Side chains at the interface of a minibinder and a COQ10 START domain protein

The target is a Coenzyme Q-binding protein COQ10 START domain-containing protein from a Gammaproteobacteria bacterium, and the sequence used may be one domain of it.

Target sequence: MYSLEVFYQVYKSNACCINFYQSTFLQLKKIIKEEIYLNAKITDIFRLIENYEDYENFIPGCKSSSKKVISESVSQGTLNFEFLNKRYTFVSLNNSTEDRIEMKQLEGPFKSFFAHWKFESTDELKTKVQFYAEFETGFVMSVILNDFMINNLKDLMIHTLKKQLNI

The binder is an 80-residue miniprotein that meets the target with two helices.

Starting design: MKKSFQEVYAKAQKKLLKKAERSDREADRIEERLEEAKNSNDGDEIRRLEREAKKIYRDYQEAKEEFYEEVDEAKRREKQ

The two are predicted to dock like this:
Amino acid sequence: MYSLEVFYQVYKSNACCINFYQSTFLQLKKIIKEEIYLNAKITDIFRLIENYEDYENFIPGCKSSSKKVISESVSQGTLNFEFLNKRYTFVSLNNSTEDRIEMKQLEGPFKSFFAHWKFESTDELKTKVQFYAEFETGFVMSVILNDFMINNLKDLMIHTLKKQLNI
Amino acid sequence: MKKSFQEVYAKAQKKLLKKAERSDREADRIEERLEEAKNSNDGDEIRRLEREAKKIYRDYQEAKEEFYEEVDEAKRREKQ
């Protein structure tokens, strides 16, 4: 694990300047963290979130979505978006365990993308849900996924989950 | 003659999008030249490209700040 100070010292080295340059100056990094408590069982929440083929019904700009099962714990999701009359396809590799869903971009508009959901029962019928995402974009995608749009997506996701769970 | 938040947001976003498209094209050119400079071990060219990248980033950040200022002002007016 490297700090910014370590990257700065390595940056002065010829051997590492190019990698640091590509990661630092031409990439726009965002981190999303959310934690909520839902009055629902882990299994019910997990099922809703893993059902990528329904994402077209509640994610703004998502025009179609599909899922290809690869193995018991691994699937490929395809999401098609339209923003500002431009179309984007996001293909992800998704790895599910009992209490976690991890997502990585295989193909899409991000320079990099990783996300995960974590679930923890706090009592018999209440679950803590944690969402984490980190991604890097170019400038155009940064305009589309600005802070205003990200907040709207967060609110809509929370609202949709509660509605589907009848809570 | 009040403009809606949606109208202000759409105009501001279109301006920023044009800047972002130019910035992406300039960034792609820099990345291409950087790959060439890396392959030839041209340290002077690498440093020049770093300066160009910082300028692109800075110019974009200025345009982004203008976008948020316009949008935040319109949001405040809509709530009052």

The site on the target includes helical residues such as Thr24, Phe139, Val140, Ser142, Val143, Asp147 and Phe148, the strand residues Leu28, Lys86 and Lys111, and the loop residues Phe25, Leu26, Gln27, Leu84 and Asn146. Nothing here has been tested at the bench: all structures and outcomes are computed.

Each candidate makes one substitution in the incumbent, the best design so far, and is compared with it. The starting design is the first incumbent.

What does Glu50Gln, in the binder's second helix, do to the starting design?

Result: The candidate ranks about the same, and the incumbent stays. Neither glutamate nor glutamine holds a steady contact with the target. The binder shifts its pose, but removing this negative charge seems to matter little.

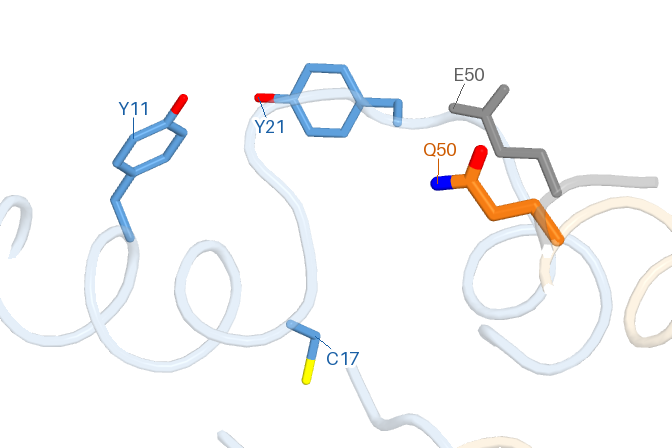
Glu50Gln is shown with target Tyr11, Cys17 and Tyr21, with the old side chain gray, the new one orange and target residues blue, as in all the close-ups. Here and below, any dashes link polar atoms that lie close in one sampled model; a bond that most other predictions lack is treated as absent in the text.

How does Ile56Val, further along the second helix, compare?

Result: It is predicted to be tolerated, without gain, and is not kept. Isoleucine rests against target Phe139. Valine, one carbon smaller, keeps that contact and also meets target Leu26, as do the binder's Ala27 and Ile30. Either branched hydrophobic side chain appears to suit this nonpolar patch.

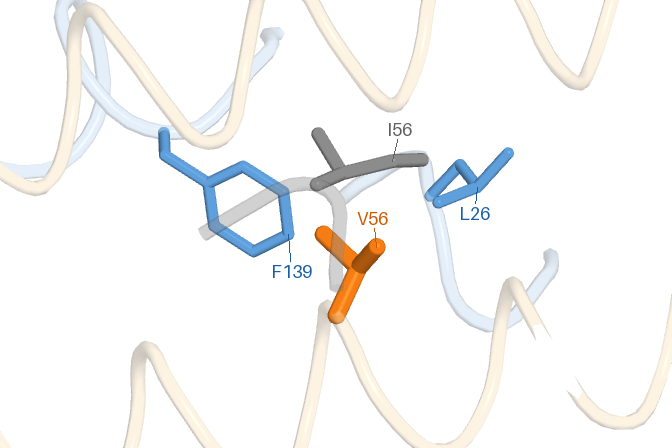
Ile56Val is shown with target Leu26 and Phe139.

What happens with Tyr57Arg, at the next position?

Result: Predicted affinity increases, and this candidate becomes the incumbent. Tyrosine lies against target Leu28. Arginine instead hydrogen-bonds to the backbone of target Thr24 and Gln27 and leans on Phe25. Elsewhere, binder Leu17 picks up target Val143, and binder Ala27 picks up target Leu26. Arginine's long arm ends in a group that readily donates hydrogen bonds, so the gain plausibly comes from reaching backbone carbonyls while still lying against a hydrophobic neighbour.

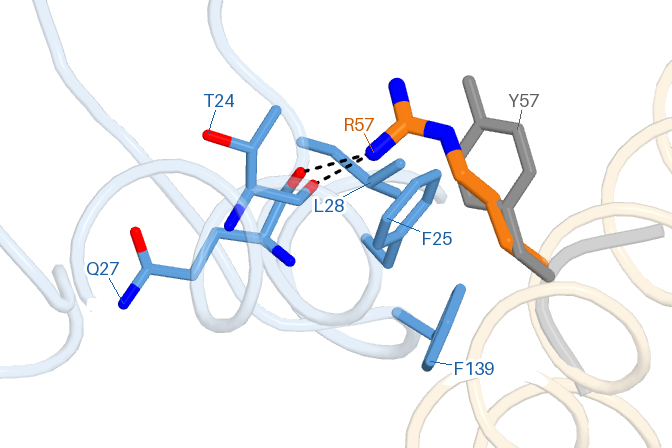
Tyr57Arg is shown with target Thr24, Phe25, Gln27 and Leu28.

With Arg57 in place, what is the effect of Ala53Trp, one turn earlier in that helix?

Result: The candidate ranks lower and is set aside. Alanine sits against target Leu26. Tryptophan contacts target Phe25 and Phe139 and hydrogen-bonds to the Thr24 backbone, but the pose moves. Binder Ala27 loses target Leu26, binder Lys54 loses Phe25, and Arg57 gives up its own bond to Thr24. The large ring probably makes its contacts at its neighbours' expense.

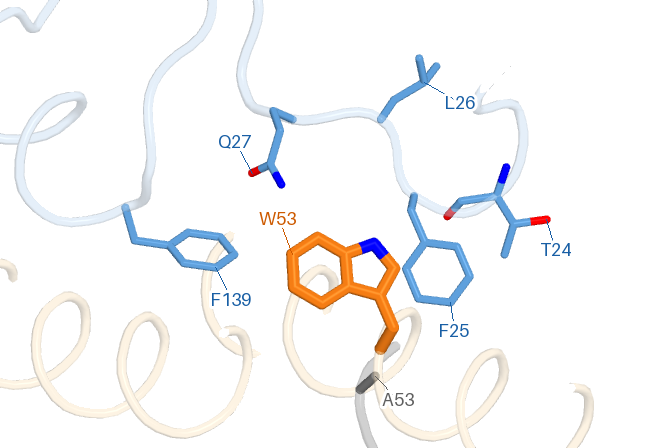
Ala53Trp is shown with target Thr24, Phe25, Leu26 and Phe139.

How does the binder respond to Asp24Met, in its first helix?

Result: The substitution is predicted to be severely damaging, so Asp24 stays. Aspartate nestles against target Gly138 and Phe139 and hydrogen-bonds to the backbone of Phe139 and Val140. With methionine, the binder cannot be placed on the target with confidence. A carboxylate is well suited to accepting bonds from backbone NH groups, and methionine, longer and largely nonpolar, likely leaves those groups unsatisfied.

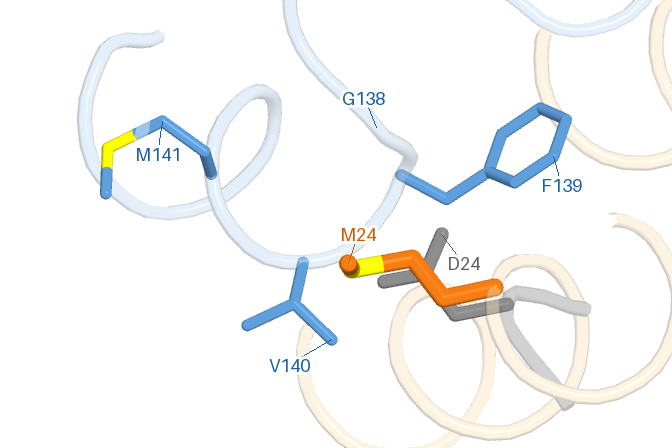
Asp24Met is shown with target Gly138, Phe139 and Val140, the variant laid onto the earlier design's pose.

What follows from Asp72Asn, late in the second helix?

Result: This candidate is a better predicted binder and takes over as the incumbent, carrying both Arg57 and Asn72. Aspartate and asparagine alike only graze target Phe148, and the contact gained is far away, between binder Ile56 and target Leu26. The substitution removes a negative charge while keeping the shape, but the contacts do not explain the improvement.

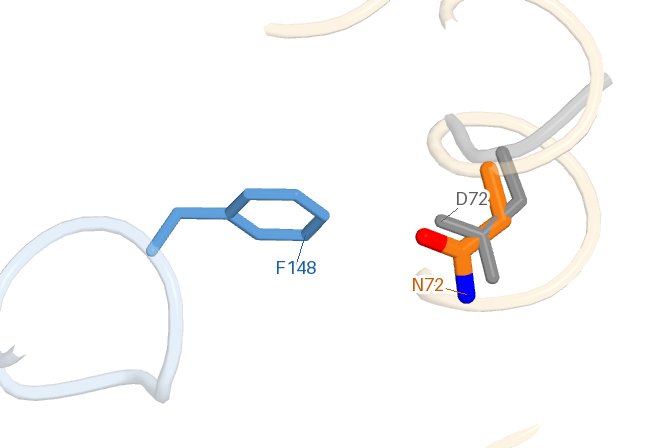
Asp72Asn is shown with target Phe148.

How does Ala27Met, in the first helix, fare against this incumbent?

Result: It is predicted to diminish binding and is not adopted. Alanine touches target Leu26, whereas methionine meets target Phe139 in a shifted pose. Binder Ile30 and Ala53 both come away from Leu26, and binder Lys54 from Phe25. The longer side chain probably does not fit where the helices close around this target loop.

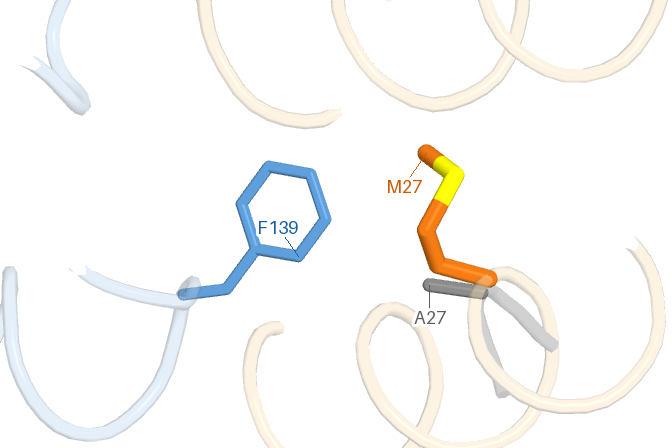
Ala27Met is shown with target Phe139, the old binder laid onto the new pose.

What does Glu73Ala, late in the second helix, change?

Result: Predicted affinity holds about level, and the incumbent remains. Neither side chain engages the target steadily, so this glutamate seems dispensable. Binder Ile56 loses its contact with target Leu26 at no evident cost, a reason not to credit that contact for the gain from Asp72Asn.

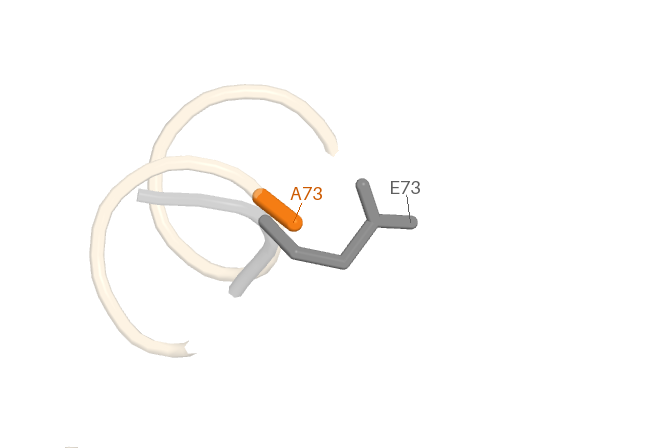
Glu73Ala is shown, with no target residue close enough to be drawn.

What is the effect of Ala27Ile, in the first helix?

Result: The candidate is a poorer predicted binder, and alanine is retained. Isoleucine trades alanine's contact with target Leu26 for one with Phe25, and the pose moves. As with methionine, binder Ile30, Ala53 and Lys54 lose their hold on the loop. A flexible side chain and a branched one cause the same losses, which suggests that size is the problem.

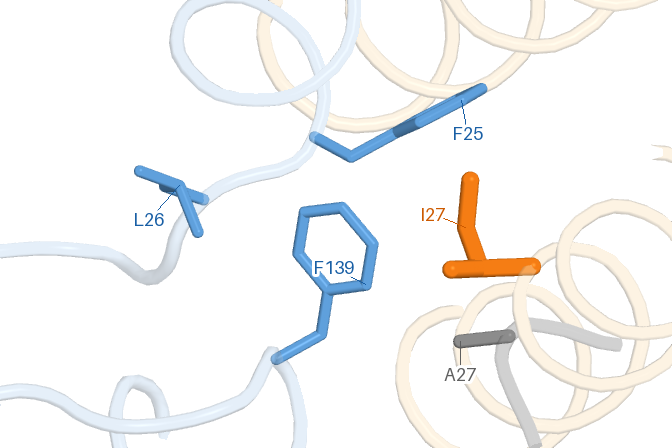
Ala27Ile is shown with target Phe25, Leu26 and Phe139.

How does Glu50Gln behave now that the binder carries Arg57 and Asn72?

Result: Again the ranking is essentially unchanged, and the substitution is not kept. Glutamate brushes target Ser23, and glutamine brushes Phe25. The position appears too peripheral for its charge to count in either background.

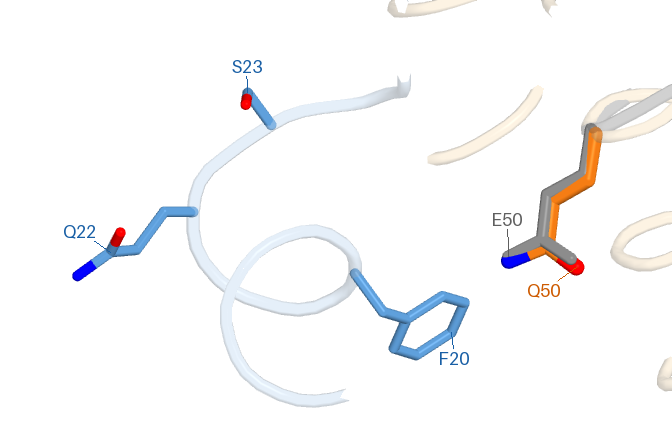
Glu50Gln is shown with target Phe20, Gln22 and Ser23.

How does Asp24Met behave in that same background?

Result: Predicted affinity decreases sharply, and the incumbent stands. Aspartate still lies against target Phe139 and Val140 and bonds to their backbone, while the methionine variant again has no reliable placement. Adding Asn72 does not make up for what looks like the loss of an anchor.

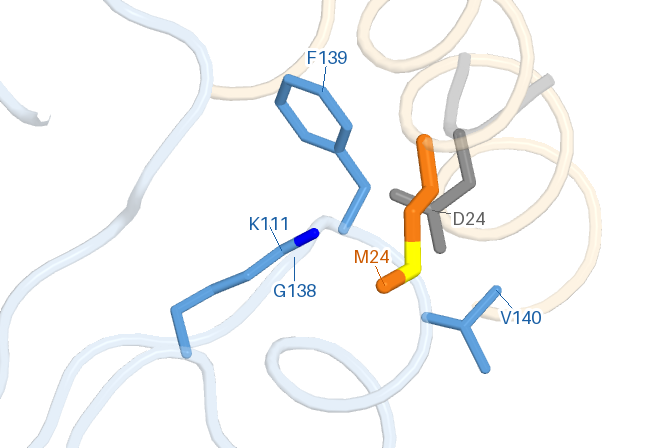
Asp24Met is shown with target Gly138, Phe139 and Val140, the variant laid onto the earlier design's pose.

What comes of Leu34Val, toward the end of the first helix?

Result: The candidate ranks about level with the incumbent and does not replace it. Leucine only skims target Ser23 and Thr24, and the shorter valine has no lasting contact. Binder Ile56 also parts from target Leu26. These marginal contacts seem to contribute little.

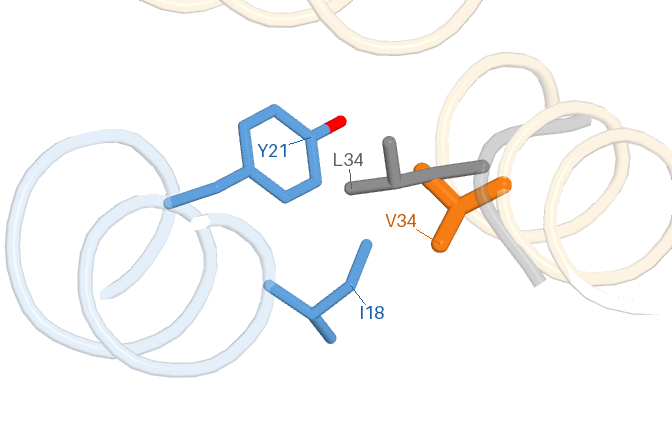
Leu34Val is shown with target Ile18 and Tyr21, the old binder laid onto the new pose.

What does Tyr60Leu do in the middle of the second helix?

Result: It is predicted to be damaging and is dropped. Tyrosine spans target Leu28, Phe139, Ser142 and Val143 and hydrogen-bonds to Ser142, while leucine keeps only Phe139. Binder Arg57 gains a contact with Phe139 and binder Lys64 a bond to Ser142, but binder Gln13, Leu17 and Ile30 lose target Leu84, Val140 and Leu26, respectively. Leucine is probably too small to cover this broad, mostly nonpolar surface.

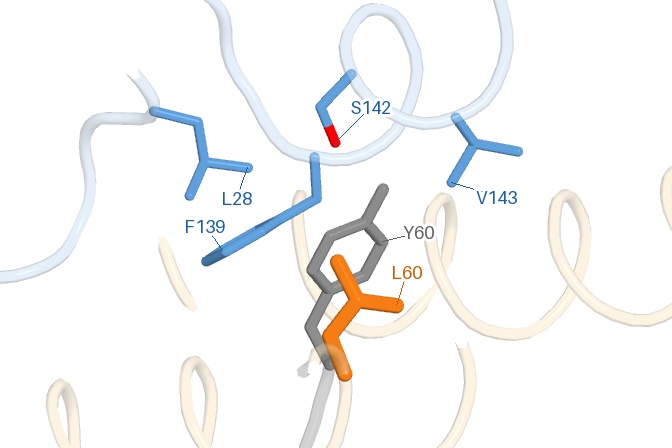
Tyr60Leu is shown with target Leu28, Phe139, Ser142 and Val143.

What does Tyr60Trp do at the same position?

Result: This substitution is predicted to be tolerated, though with no advantage, so tyrosine stays. Tryptophan still covers target Leu28, Phe139 and Val143 but loses Ser142, hydrogen bond included. Binder Ala53 gains a contact with target Phe25. Taken with the leucine variant, this suggests that a large aromatic surface matters more here than the hydroxyl.

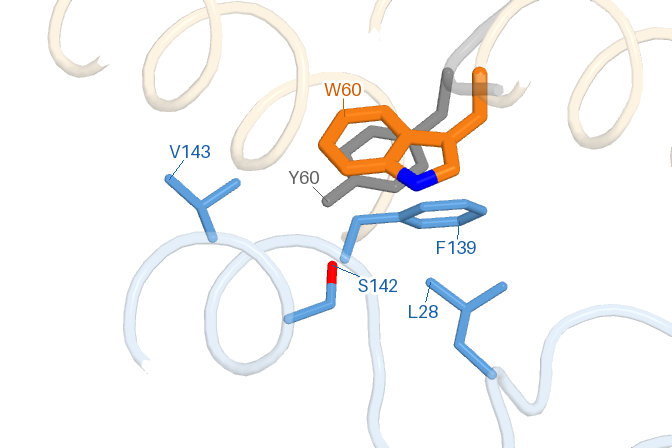
Tyr60Trp is shown with target Leu28, Phe139, Ser142 and Val143.

How does Tyr68Asn, two turns further along, compare?

Result: Predicted affinity decreases, and the candidate is passed over. Tyrosine lies against target Asp147 and Phe148 and hydrogen-bonds to the Asp147 backbone, whereas asparagine makes no steady contact. Binder Phe67 and Val71 also lose Phe148, and Tyr60 loses target Leu28. Asparagine can form hydrogen bonds, but it likely lacks the reach and the ring to hold this end of the interface.

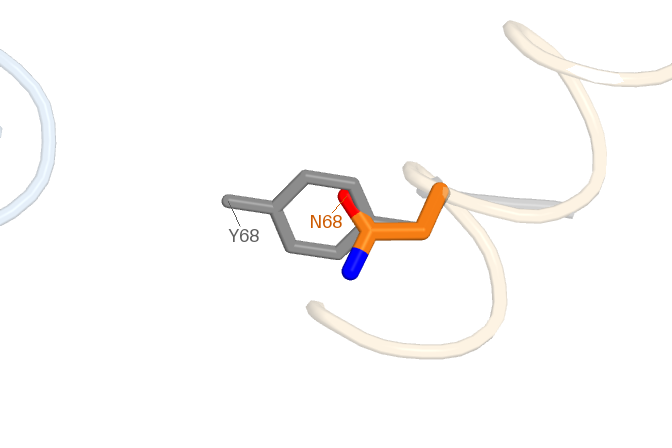
Tyr68Asn is shown with the old binder laid onto the new pose and no target residue close enough to be drawn.

What happens with Tyr9Asn, early in the first helix?

Result: The candidate ranks far lower, leaving the incumbent in place. Tyrosine hydrogen-bonds to target Asn146 and rests on Phe148, and asparagine holds neither. Although binder Asp24 gains target Gly138, distant contacts loosen: binder Ile56 loses target Leu26, Arg57 its bond to the Gln27 backbone, and Tyr60 its contact with Leu28. Tyr9 may therefore help seat the whole binder.

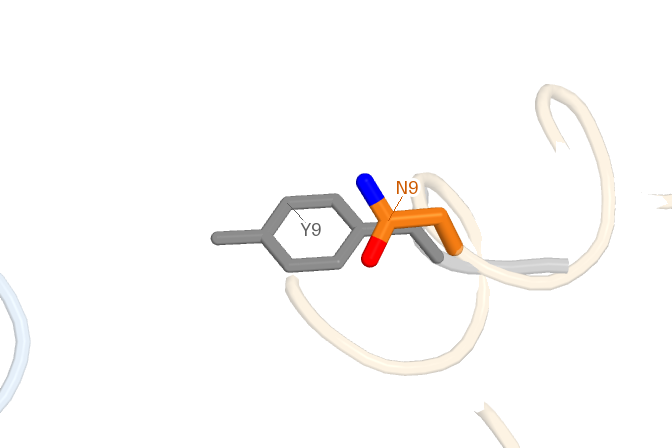
Tyr9Asn is shown with the old binder laid onto the new pose and no target residue close enough to be drawn.

The best design overall carries Tyr57Arg and Asp72Asn. It ranks far higher than the starting design, and its interface is predicted with confidence.

Final design: MKKSFQEVYAKAQKKLLKKAERSDREADRIEERLEEAKNSNDGDEIRRLEREAKKIRRDYQEAKEEFYEEVNEAKRREKQ

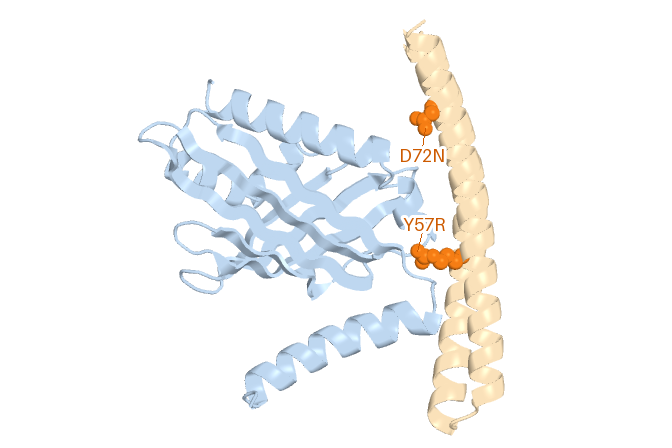
The final complex is shown with the target pale blue, the binder pale orange and the side chains that differ from the start as orange spheres.

For this target, the predictions favor a binder that pairs backbone hydrogen bonds with broad aromatic contacts. On the binder, they favor aspartate at position 24, facing the backbone of target Phe139 and Val140, and arginine at 57, which in the final design bonds to the target's Gln27 backbone and lies against Phe25 and Leu28. They favor tyrosines at 9 and 68 around target Asn146, Asp147 and Phe148, and a large aromatic, tyrosine or tryptophan, at 60 over target Leu28, Phe139 and Val143. Asparagine is preferred to aspartate at 72, for reasons that remain unclear.

Beside the target's Phe25 and Leu26, the predictions favor small side chains, with alanine at binder positions 27 and 53, while positions 34, 50, 56 and 73 accept the substitutions tried. They argue against adding bulk next to that loop, putting methionine in place of Asp24, or shrinking the tyrosines at 9, 60 and 68.